Scientist: The target is the RNA-binding protein KhpA from Candidatus Chisholmbacteria, possibly just one domain of it. The site spans a helical face and the neighbouring strands, and the binder is an antibody Fv.

Target: MKPLLEHLLKSIADHPDAVTVSEQQDSTGTVVLNASVHPEDMGRVIGKQGRIINAIRTLVKVKALKAGQRVLINLNEPQKSPTESSQDSPPEPPQPPTPNPDHPPKS

Starting Fv: VH: EVQLVESGGALVQPGRSLRLSCAASGFTFSDYNMHWVRQAPGKGLEWVSGIISIINEAGYADSVKGRFTISRDNAKNSLYLQVNSLRAEDTALYYCVKEAPYSGYEIPGWIRLDYWGQGTLVTVSS VL: DIVMTQFPLSLPVTPGEPASISCRSSQSLLFSNGKNYLDWYLQKPGQSPQLLIYLASNRASGVPDRFSGSGSGTDFTLKISRVEAEDVGVYYCMQNALLFTFGQGTRLEIK

Predicted complex (target, then binder):
């Protein structure tokens, strides 16, 4: 799975040579992929409302399913401004959204 | 409001094919990964297939691999499941399921399933 | 494959009494981030499944606080501190570690 994730990130990044992916297996048997990208690429890799990183994560899990392999993908924060990752507050619970901000009827 | 409306379920003989459809509204369909989950009568839920939002990639449960094909048409806000070589054990209510939006946080590897349709019934009987 | 086993499969309960449902996975659902990738769903009669508890112990939005989840690794429990008539339905645990596998379901009924 490391080559797949690395390829996807390099295809998105403006700085593909700053893309690094490490792979290790933790004590639970999970493959942990730790990815770093150039700070200027963080917003691009995450995408609006996380749609890019969510698509990448589901894709990697789908490909790993064939091998019966559990996978965890960490996107390491660059040593930079927390504004791009300022959502350190507790996770919002899943909920059925009424008017969803990602349903843009507005031009 | 999010709506997922499945159709195309029918009573069919073994070995036949069907195309299930899911009409989506109330959200930007092309931004979300989508799934099919089925429920056989008197049994539990089974994930069948999922499809990625931004690229044409899909996954399948072993029980349907090679016989079922998931697809999407973003211009029509529609999700499809082509179900071929149907068997009695494919008899089930088939749900169209949406992944949730990223809500200002991210939990690595956790996939949220936030909206389910009402399902479309496929019955495979001789 | 991760096998999910629930018990009991049928749970008749007197209104106002507590209820407890167990879920066991064939593999640990605990990841190195300290989170257990197990979710609970409720399917009320004639309805689609709805998310009740996520990541073992977090209530989904709008879920009453009489519902609680606990457990870690391979053994998980859903508790209802005081069952109400609206709680009838089938409860499923689902592993979210290797895409998705559901337990067989626990039918909660008022006796």
């Amino acid at each position: 799975m490391k080559p797949l994730l690395e390829h996807l990130l390099k295809s998105i990044a403006d700085h593909p040579d700053a893309v690094t992916v490490s792979e290790q297996q933790d004590s639970t048997g999970t493959v942990v992929l730790n990815a770093s990208v150039h700070p200027e690429d963080m917003g691009r890799v995450i995408g609006k409302q996380g749609r890019i990183i969510n698509a990448i994560r589901t894709l990697v899990k789908v490909k790993a399913l064939k091998a019966g392999q559990r996978v965890l993908i960490n996107l390491n924060e660059p040593q930079k401004s927390p504004t791009e990752s300022s959502q350190d507050s507790p996770p919002e619970p899943p909920q059925p959204p009424t008017p969803n901000p990602d349903h843009p009827p507005k031009s | 409001e999010v709506q997922l409306v499945e159709s195309g379920g029918a009573l069919v003989q073994p070995g036949r094919s069907l195309r299930l459809s899911c009409a989506a509204s109330g959200f930007t369909f092309s931004d979300y990964n989508m799934h099919w989950v089925r429920q056989a009568p008197g049994k539990g839920l089974e994930w069948v297939s999922g499809i990625i939002s931004i690229i044409n990639e899909a996954g399948y449960a072993d029980s349907v691999k090679g016989r079922f094909t998931i697809s999407r048409d973003n211009a029509k806000n529609s999700l499809y499941l082509q179900v071929n070589s149907l068997r009695a054990e494919d008899t089930a209510l088939y749900y169209c399921v949406k992944e949730a939006p990223y809500s200002g946080y991210e939990i690595p590897g956790w996939i949220r399933l936030d909206y389910w349709g009402q399902g479309t019934l496929v019955t495979v009987s001789s | 494959d991760i096998v999910m086993t629930q018990f009991p499969l049928s749970l008749p309960v007197t209104p106002g009494e507590p209820a407890s449902i167990s879920c066991r996975s064939s593999q640990s659902l605990l990841f190195s981030n300290g989170k257990n990738y197990l979710d609970w769903y409720l399917q009320k009669p004639g309805q689609s499944p709805q998310l009740l508890i996520y990541l073992a112990s977090n209530r989904a939005s709008g879920v009453p606080d009489r519902f609680s989840g606990s457990g870690s690794g391979t053994d998980f429990t859903l508790k209802i501190s005081r069952v109400e008539a609206e709680d009838v339905g089938v409860y499923y645990c689902m592993q979210n570690a290797l895409l998705f596998t559901f337990g067989q379901g626990t039918r909660l009924e008022i006796k």

Colleague: Numbering runs sequentially along each chain. HC and LC mark the binder's heavy and light chain residues; unmarked residues are the target's. Structures and outcomes alike are computed, not measured, and may be mistaken.

Scientist: HC I54, in CDR-H2, rests against I52 and A55, while LC A97, in CDR-L3, grazes K61 and R70. Would HC I54→V + LC A97→Q strengthen the grip?

Colleague: No, the predicted grip weakens greatly. No reliable pose emerges, so neither edit can be singled out.

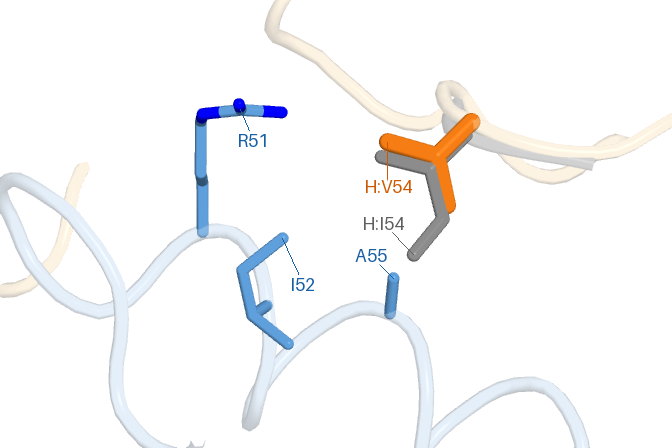
HC I54→V, laid onto the earlier pose, near R51, I52 and A55, with old side chains gray, new ones orange and target residues blue. Only one of the repeated predictions is pictured each time, with dashes for its possible hydrogen bonds; the discussion ignores those that don't recur across predictions.

Scientist: HC F27 in CDR-H1 and HC G104 in CDR-H3 have no steady contacts; HC I111 packs against T58 and K61. True or false: HC F27→Y + HC G104→S + HC I111→V would cost binding.

Colleague: True, predicted binding drops, and the pose is uncertain. Valine may cover the helix less well, but any of the edits could be responsible.

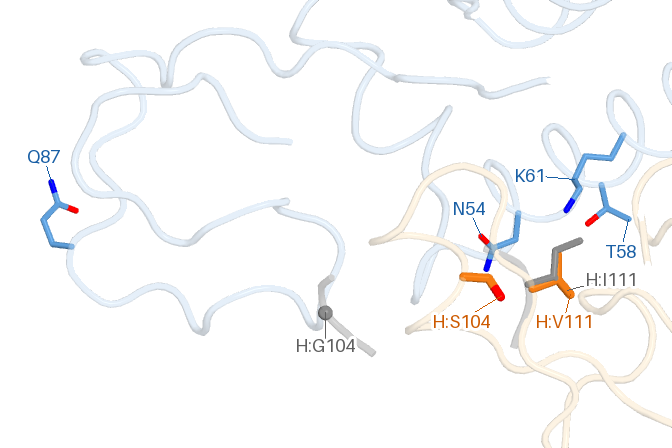
HC I111→V + HC G104→S with N54, T58, K61 and Q87.

Scientist: In CDR-H3, HC P101 has no steady partner, while HC Y105 touches P91 and E92 in the target's tail, hydrogen-bonding to the E92 backbone. With HC P101→L + HC Y105→I, should we expect improvement?

Colleague: Yes, improvement is expected, and this becomes the current lead. HC L101 packs against R51, HC I105 has no steady contact, and the pose shifts, taking HC Y102 off Q49. Gripping the helix may be worth more than holding a probably flexible tail.

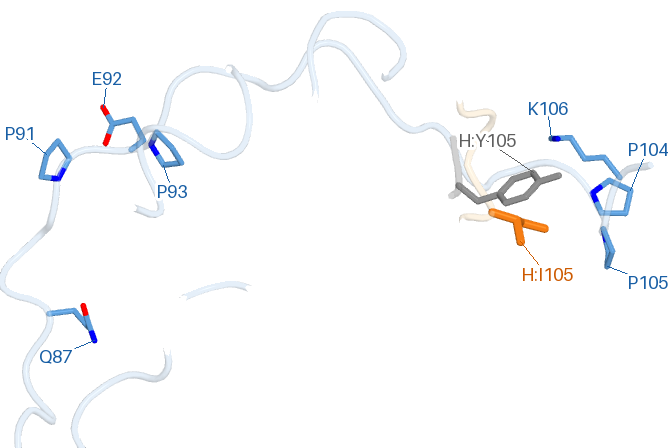
HC Y105→I with P91, E92 and P93.

Scientist: HC Y102 now just brushes Q49, G50 and N54, and HC R112 has no steady contact. How would binding shift with HC Y102→L + HC R112→T?

Colleague: It would likely weaken sharply, and no dependable pose is found. Such sparse contacts don't explain that; either residue might support the shape of CDR-H3.

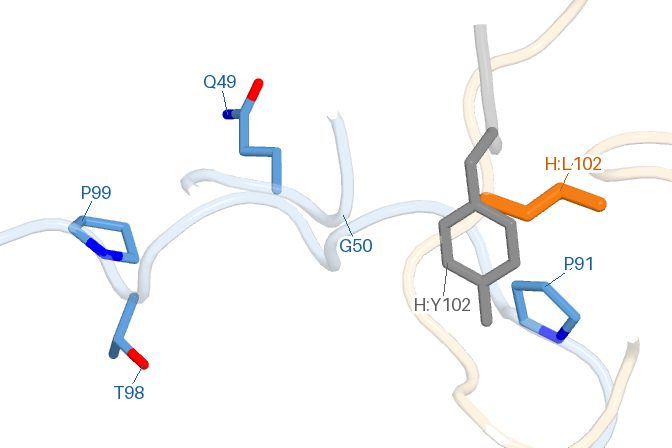
HC Y102→L with Q49, G50 and P91.

Scientist: HC I52, in CDR-H2, lies against A55, T58 and L59. Does HC I52→V push affinity up or down?

Colleague: Up, by prediction, making this the current lead. Valine keeps those partners. As the pose shifts, HC E57 gains packing on K63 and HC Y102 on R57, while HC E99 loses its packing on T58. The smaller side chain may let the helix seat better.

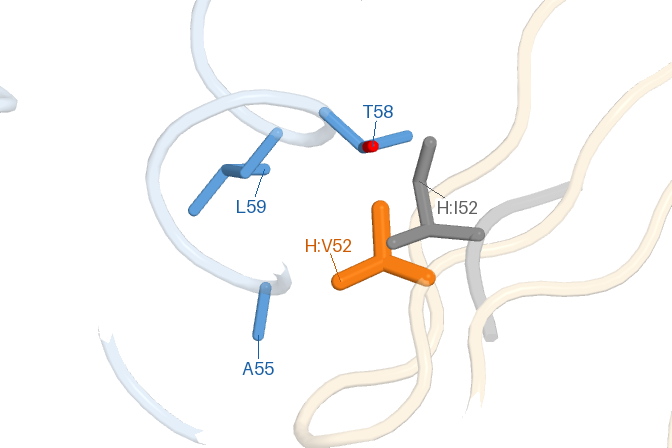
HC I52→V with A55, T58 and L59.

Scientist: HC N33, in CDR-H1, hydrogen-bonds to the N54 backbone and to T58, which it also packs against. Would HC N33→E tighten the hold?

Colleague: No, the modelled hold weakens. Glutamate touches A55 and T58 but makes neither hydrogen bond, and HC I111 slips off T58. Asparagine's amide can donate hydrogen bonds, which a charged carboxylate cannot, and that probably matters here.

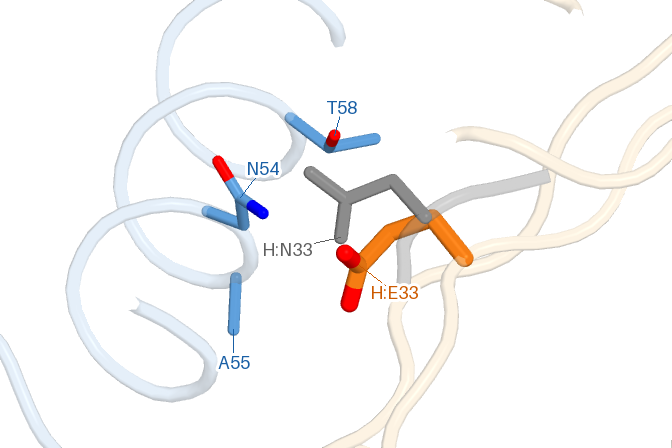
HC N33→E with N54, A55 and T58.

Scientist: Backbone hydrogen bonds link HC G104 to R57 and LC N96, in CDR-L3, to K61. True or false: HC G104→D + LC N96→S would sacrifice binding.

Colleague: True, much of the predicted binding is lost. LC S96 keeps its bond, but HC D104 has no steady contact, and CDR-H3 loses packing on N54, R57 and I73. The loop may need glycine's flexibility, though neither design replacing it does so alone.

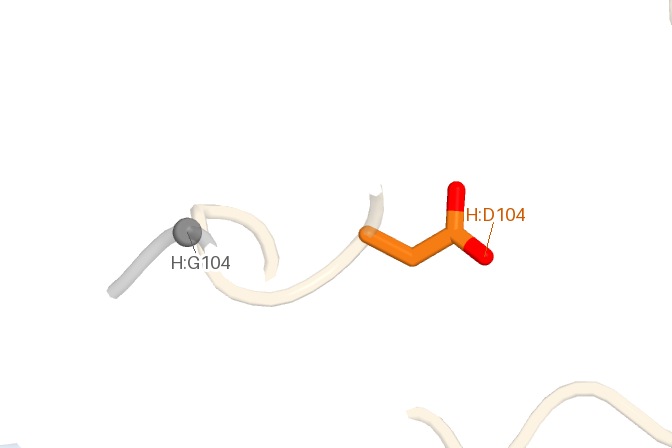
HC G104→D, with the old binder laid onto the new pose and no target residue close enough to draw.

Scientist: HC L101 packs against R51 and N54, and HC S103 hydrogen-bonds to the D88 backbone. Should HC L101→P + HC S103→G improve the binder?

Colleague: No, expect a steep decline. Both new residues only skim the target. HC Y102 returns to Q49 and G50 and HC E106 packs against R57, but the loop's backbone bonds to N54 and R57 vanish. Leucine may help position the loop, though the glycine could also contribute.

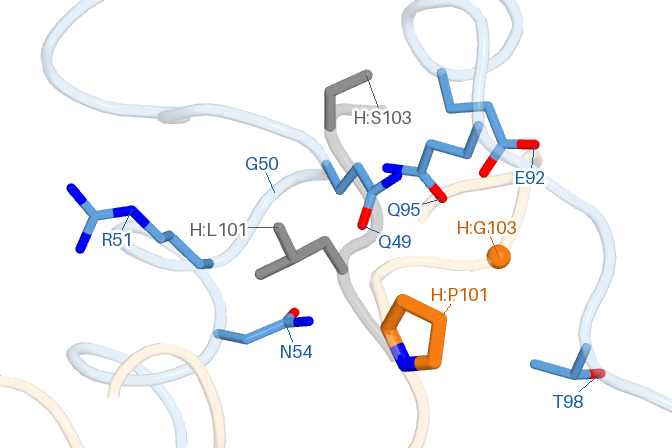
HC L101→P + HC S103→G with Q49, R51, N54 and Q95.

Scientist: HC E99 hydrogen-bonds to T58, and HC P108 sits against L72 and I73. How would binding respond to HC E99→Y + HC P108→H?

Colleague: It would likely fall a long way, with no trustworthy pose. Tyrosine might crowd T58, or histidine might suit the hydrophobic strand poorly.

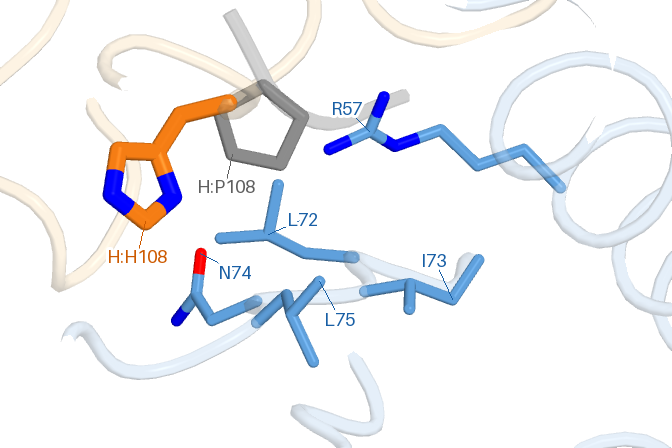
HC P108→H with R57, L72 and I73.

Scientist: HC G109 makes a backbone hydrogen bond to K61. Does HC G109→F move affinity up or down?

Colleague: Neither, the prediction suggests, so the current lead stays. Phenylalanine keeps that bond and adds packing on R57 and I73 in a shifted pose. There seems to be room for a side chain, but this ring brings no net gain.

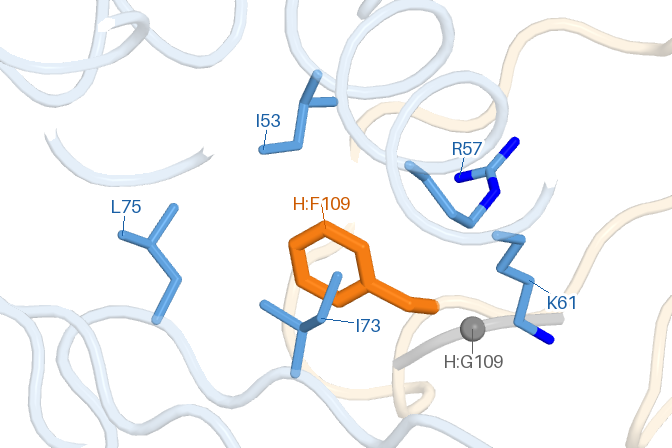
HC G109→F with R57, K61 and I73.

Scientist: HC I107 touches P99 in the target's tail. Would HC I107→A strengthen the grip?

Colleague: No, the predicted grip is far weaker. Alanine has no steady contact, and the shifted pose takes HC L101 off N54 and HC I105 off L75. Bulk here may brace CDR-H3.

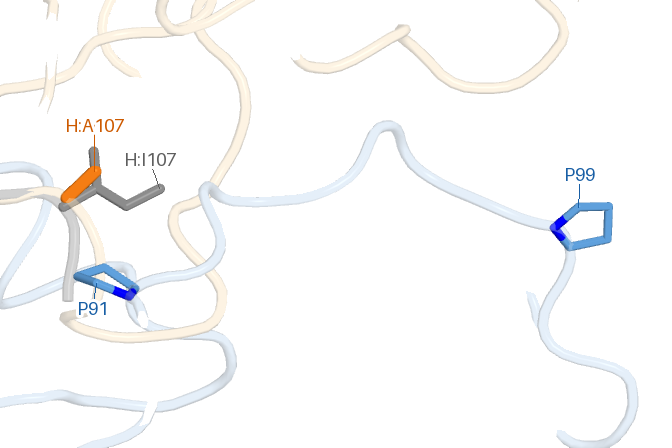
HC I107→A with P91 and P99.

Scientist: LC S32, in CDR-L1, lightly contacts D26, V32 and L72. True or false: LC S32→W would cost binding.

Colleague: True, the predicted loss is large, and no convincing pose remains. Tryptophan is probably too big to fit against these strands.

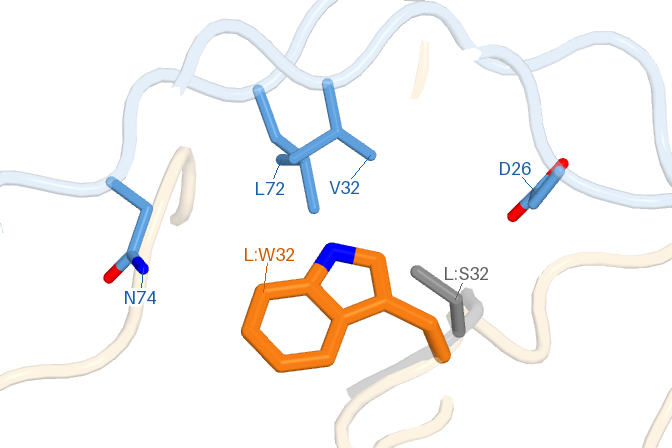
LC S32→W with D26, V32 and L72.

Scientist: HC S103 bonds to the D88 backbone, and LC A97 grazes K61 and R70. Should we expect HC S103→Y + LC A97→Q to help?

Colleague: No, expect a decline. Tyrosine packs against Q49 and glutamine hydrogen-bonds to K61 and R70, but the D88 bond goes and LC F31 leaves T30. The new contacts may come at the expense of overall fit.

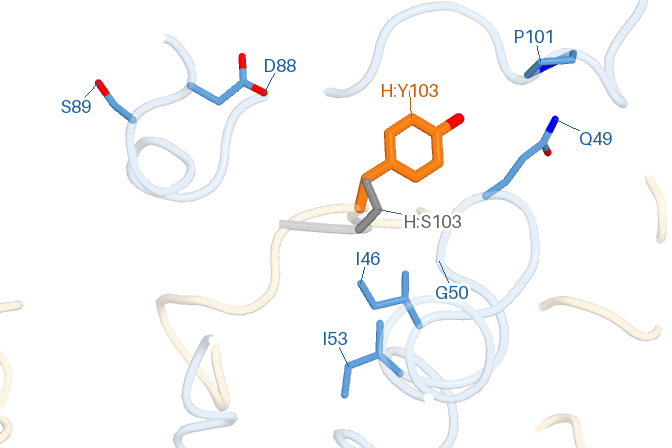
HC S103→Y with Q49, G50 and D88.

Scientist: HC I55, in CDR-H2, touches L59, HC I107 touches P99, and HC G109 bonds to K61 through its backbone. How would binding shift with HC I55→V + HC I107→L + HC G109→M?

Colleague: It would probably strengthen, and this becomes the current lead. Valine keeps L59, while leucine has no steady partner. Methionine retains the backbone bond and packs against R57, V60, K61, V71, L72 and I73. LC N96 gains another bond to K61, though HC Y102 loses its packing on R57. Flexible methionine may fit between helix and strand better than a rigid ring, but it doesn't arrive alone.

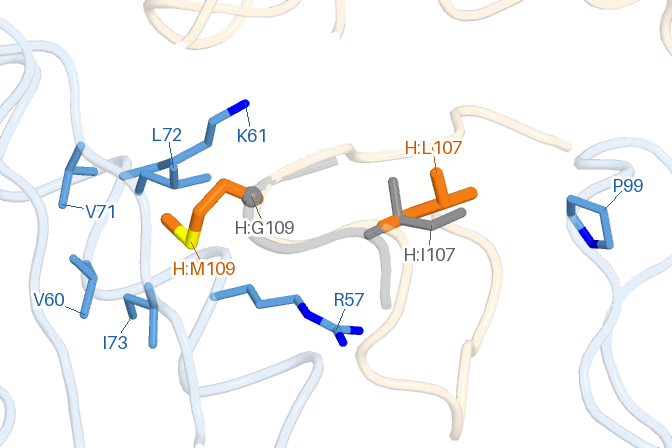
HC G109→M + HC I107→L with R57, V60, K61, V71, L72, I73 and P99.

Scientist: HC L107 has no steady contact. Does HC L107→I send affinity up or down?

Colleague: Neither direction, as modelled, so leucine stays. Isoleucine also lacks a steady partner, and LC L98 loses its packing on R70 as the pose shifts. Either bulky residue seems to serve, suggesting that the previous gain comes from HC V55, HC M109 or both.

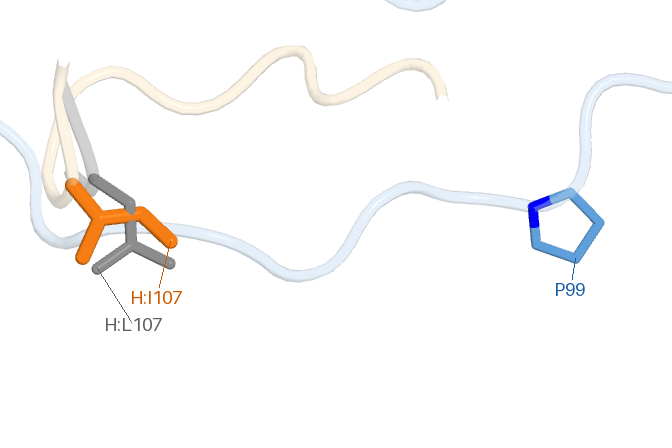
HC L107→I with P99.

Scientist: Which design is best overall?

Colleague: The one carrying HC I52→V + HC I55→V + HC P101→L + HC Y105→I + HC I107→L + HC G109→M. Its predicted binding is far better than the starting design's, with moderate confidence in the interface.

Final Fv: VH: EVQLVESGGALVQPGRSLRLSCAASGFTFSDYNMHWVRQAPGKGLEWVSGIVSIVNEAGYADSVKGRFTISRDNAKNSLYLQVNSLRAEDTALYYCVKEALYSGIELPMWIRLDYWGQGTLVTVSS VL: DIVMTQFPLSLPVTPGEPASISCRSSQSLLFSNGKNYLDWYLQKPGQSPQLLIYLASNRASGVPDRFSGSGSGTDFTLKISRVEAEDVGVYYCMQNALLFTFGQGTRLEIK

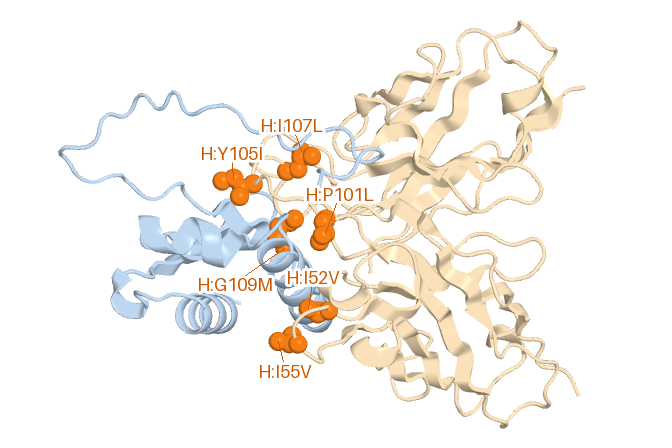
The final complex, target pale blue and binder pale orange, with side chains that differ from the start as orange spheres.

Scientist: What does this target want from a binder?

Colleague: The predictions favor hydrophobic packing along the helix: compact valine at HC 52 against A55, T58 and L59, with HC L101 on R51 and N54, HC I111 on T58 and K61, and LC L98 and LC L99 around L65. HC P108 and HC M109 cover L72 and I73. Polar anchors accompany these: HC N33 and HC E99 to T58, HC E57's salt bridge to K63, and backbone bonds to R57, K61 and R70.

They also favor keeping a bulky aliphatic residue at HC 107 and, less certainly, glycine at HC 104. Avoid glutamate at HC 33, alanine at HC 107 and tryptophan at LC 32, and don't assume that extra contacts mean better predicted binding.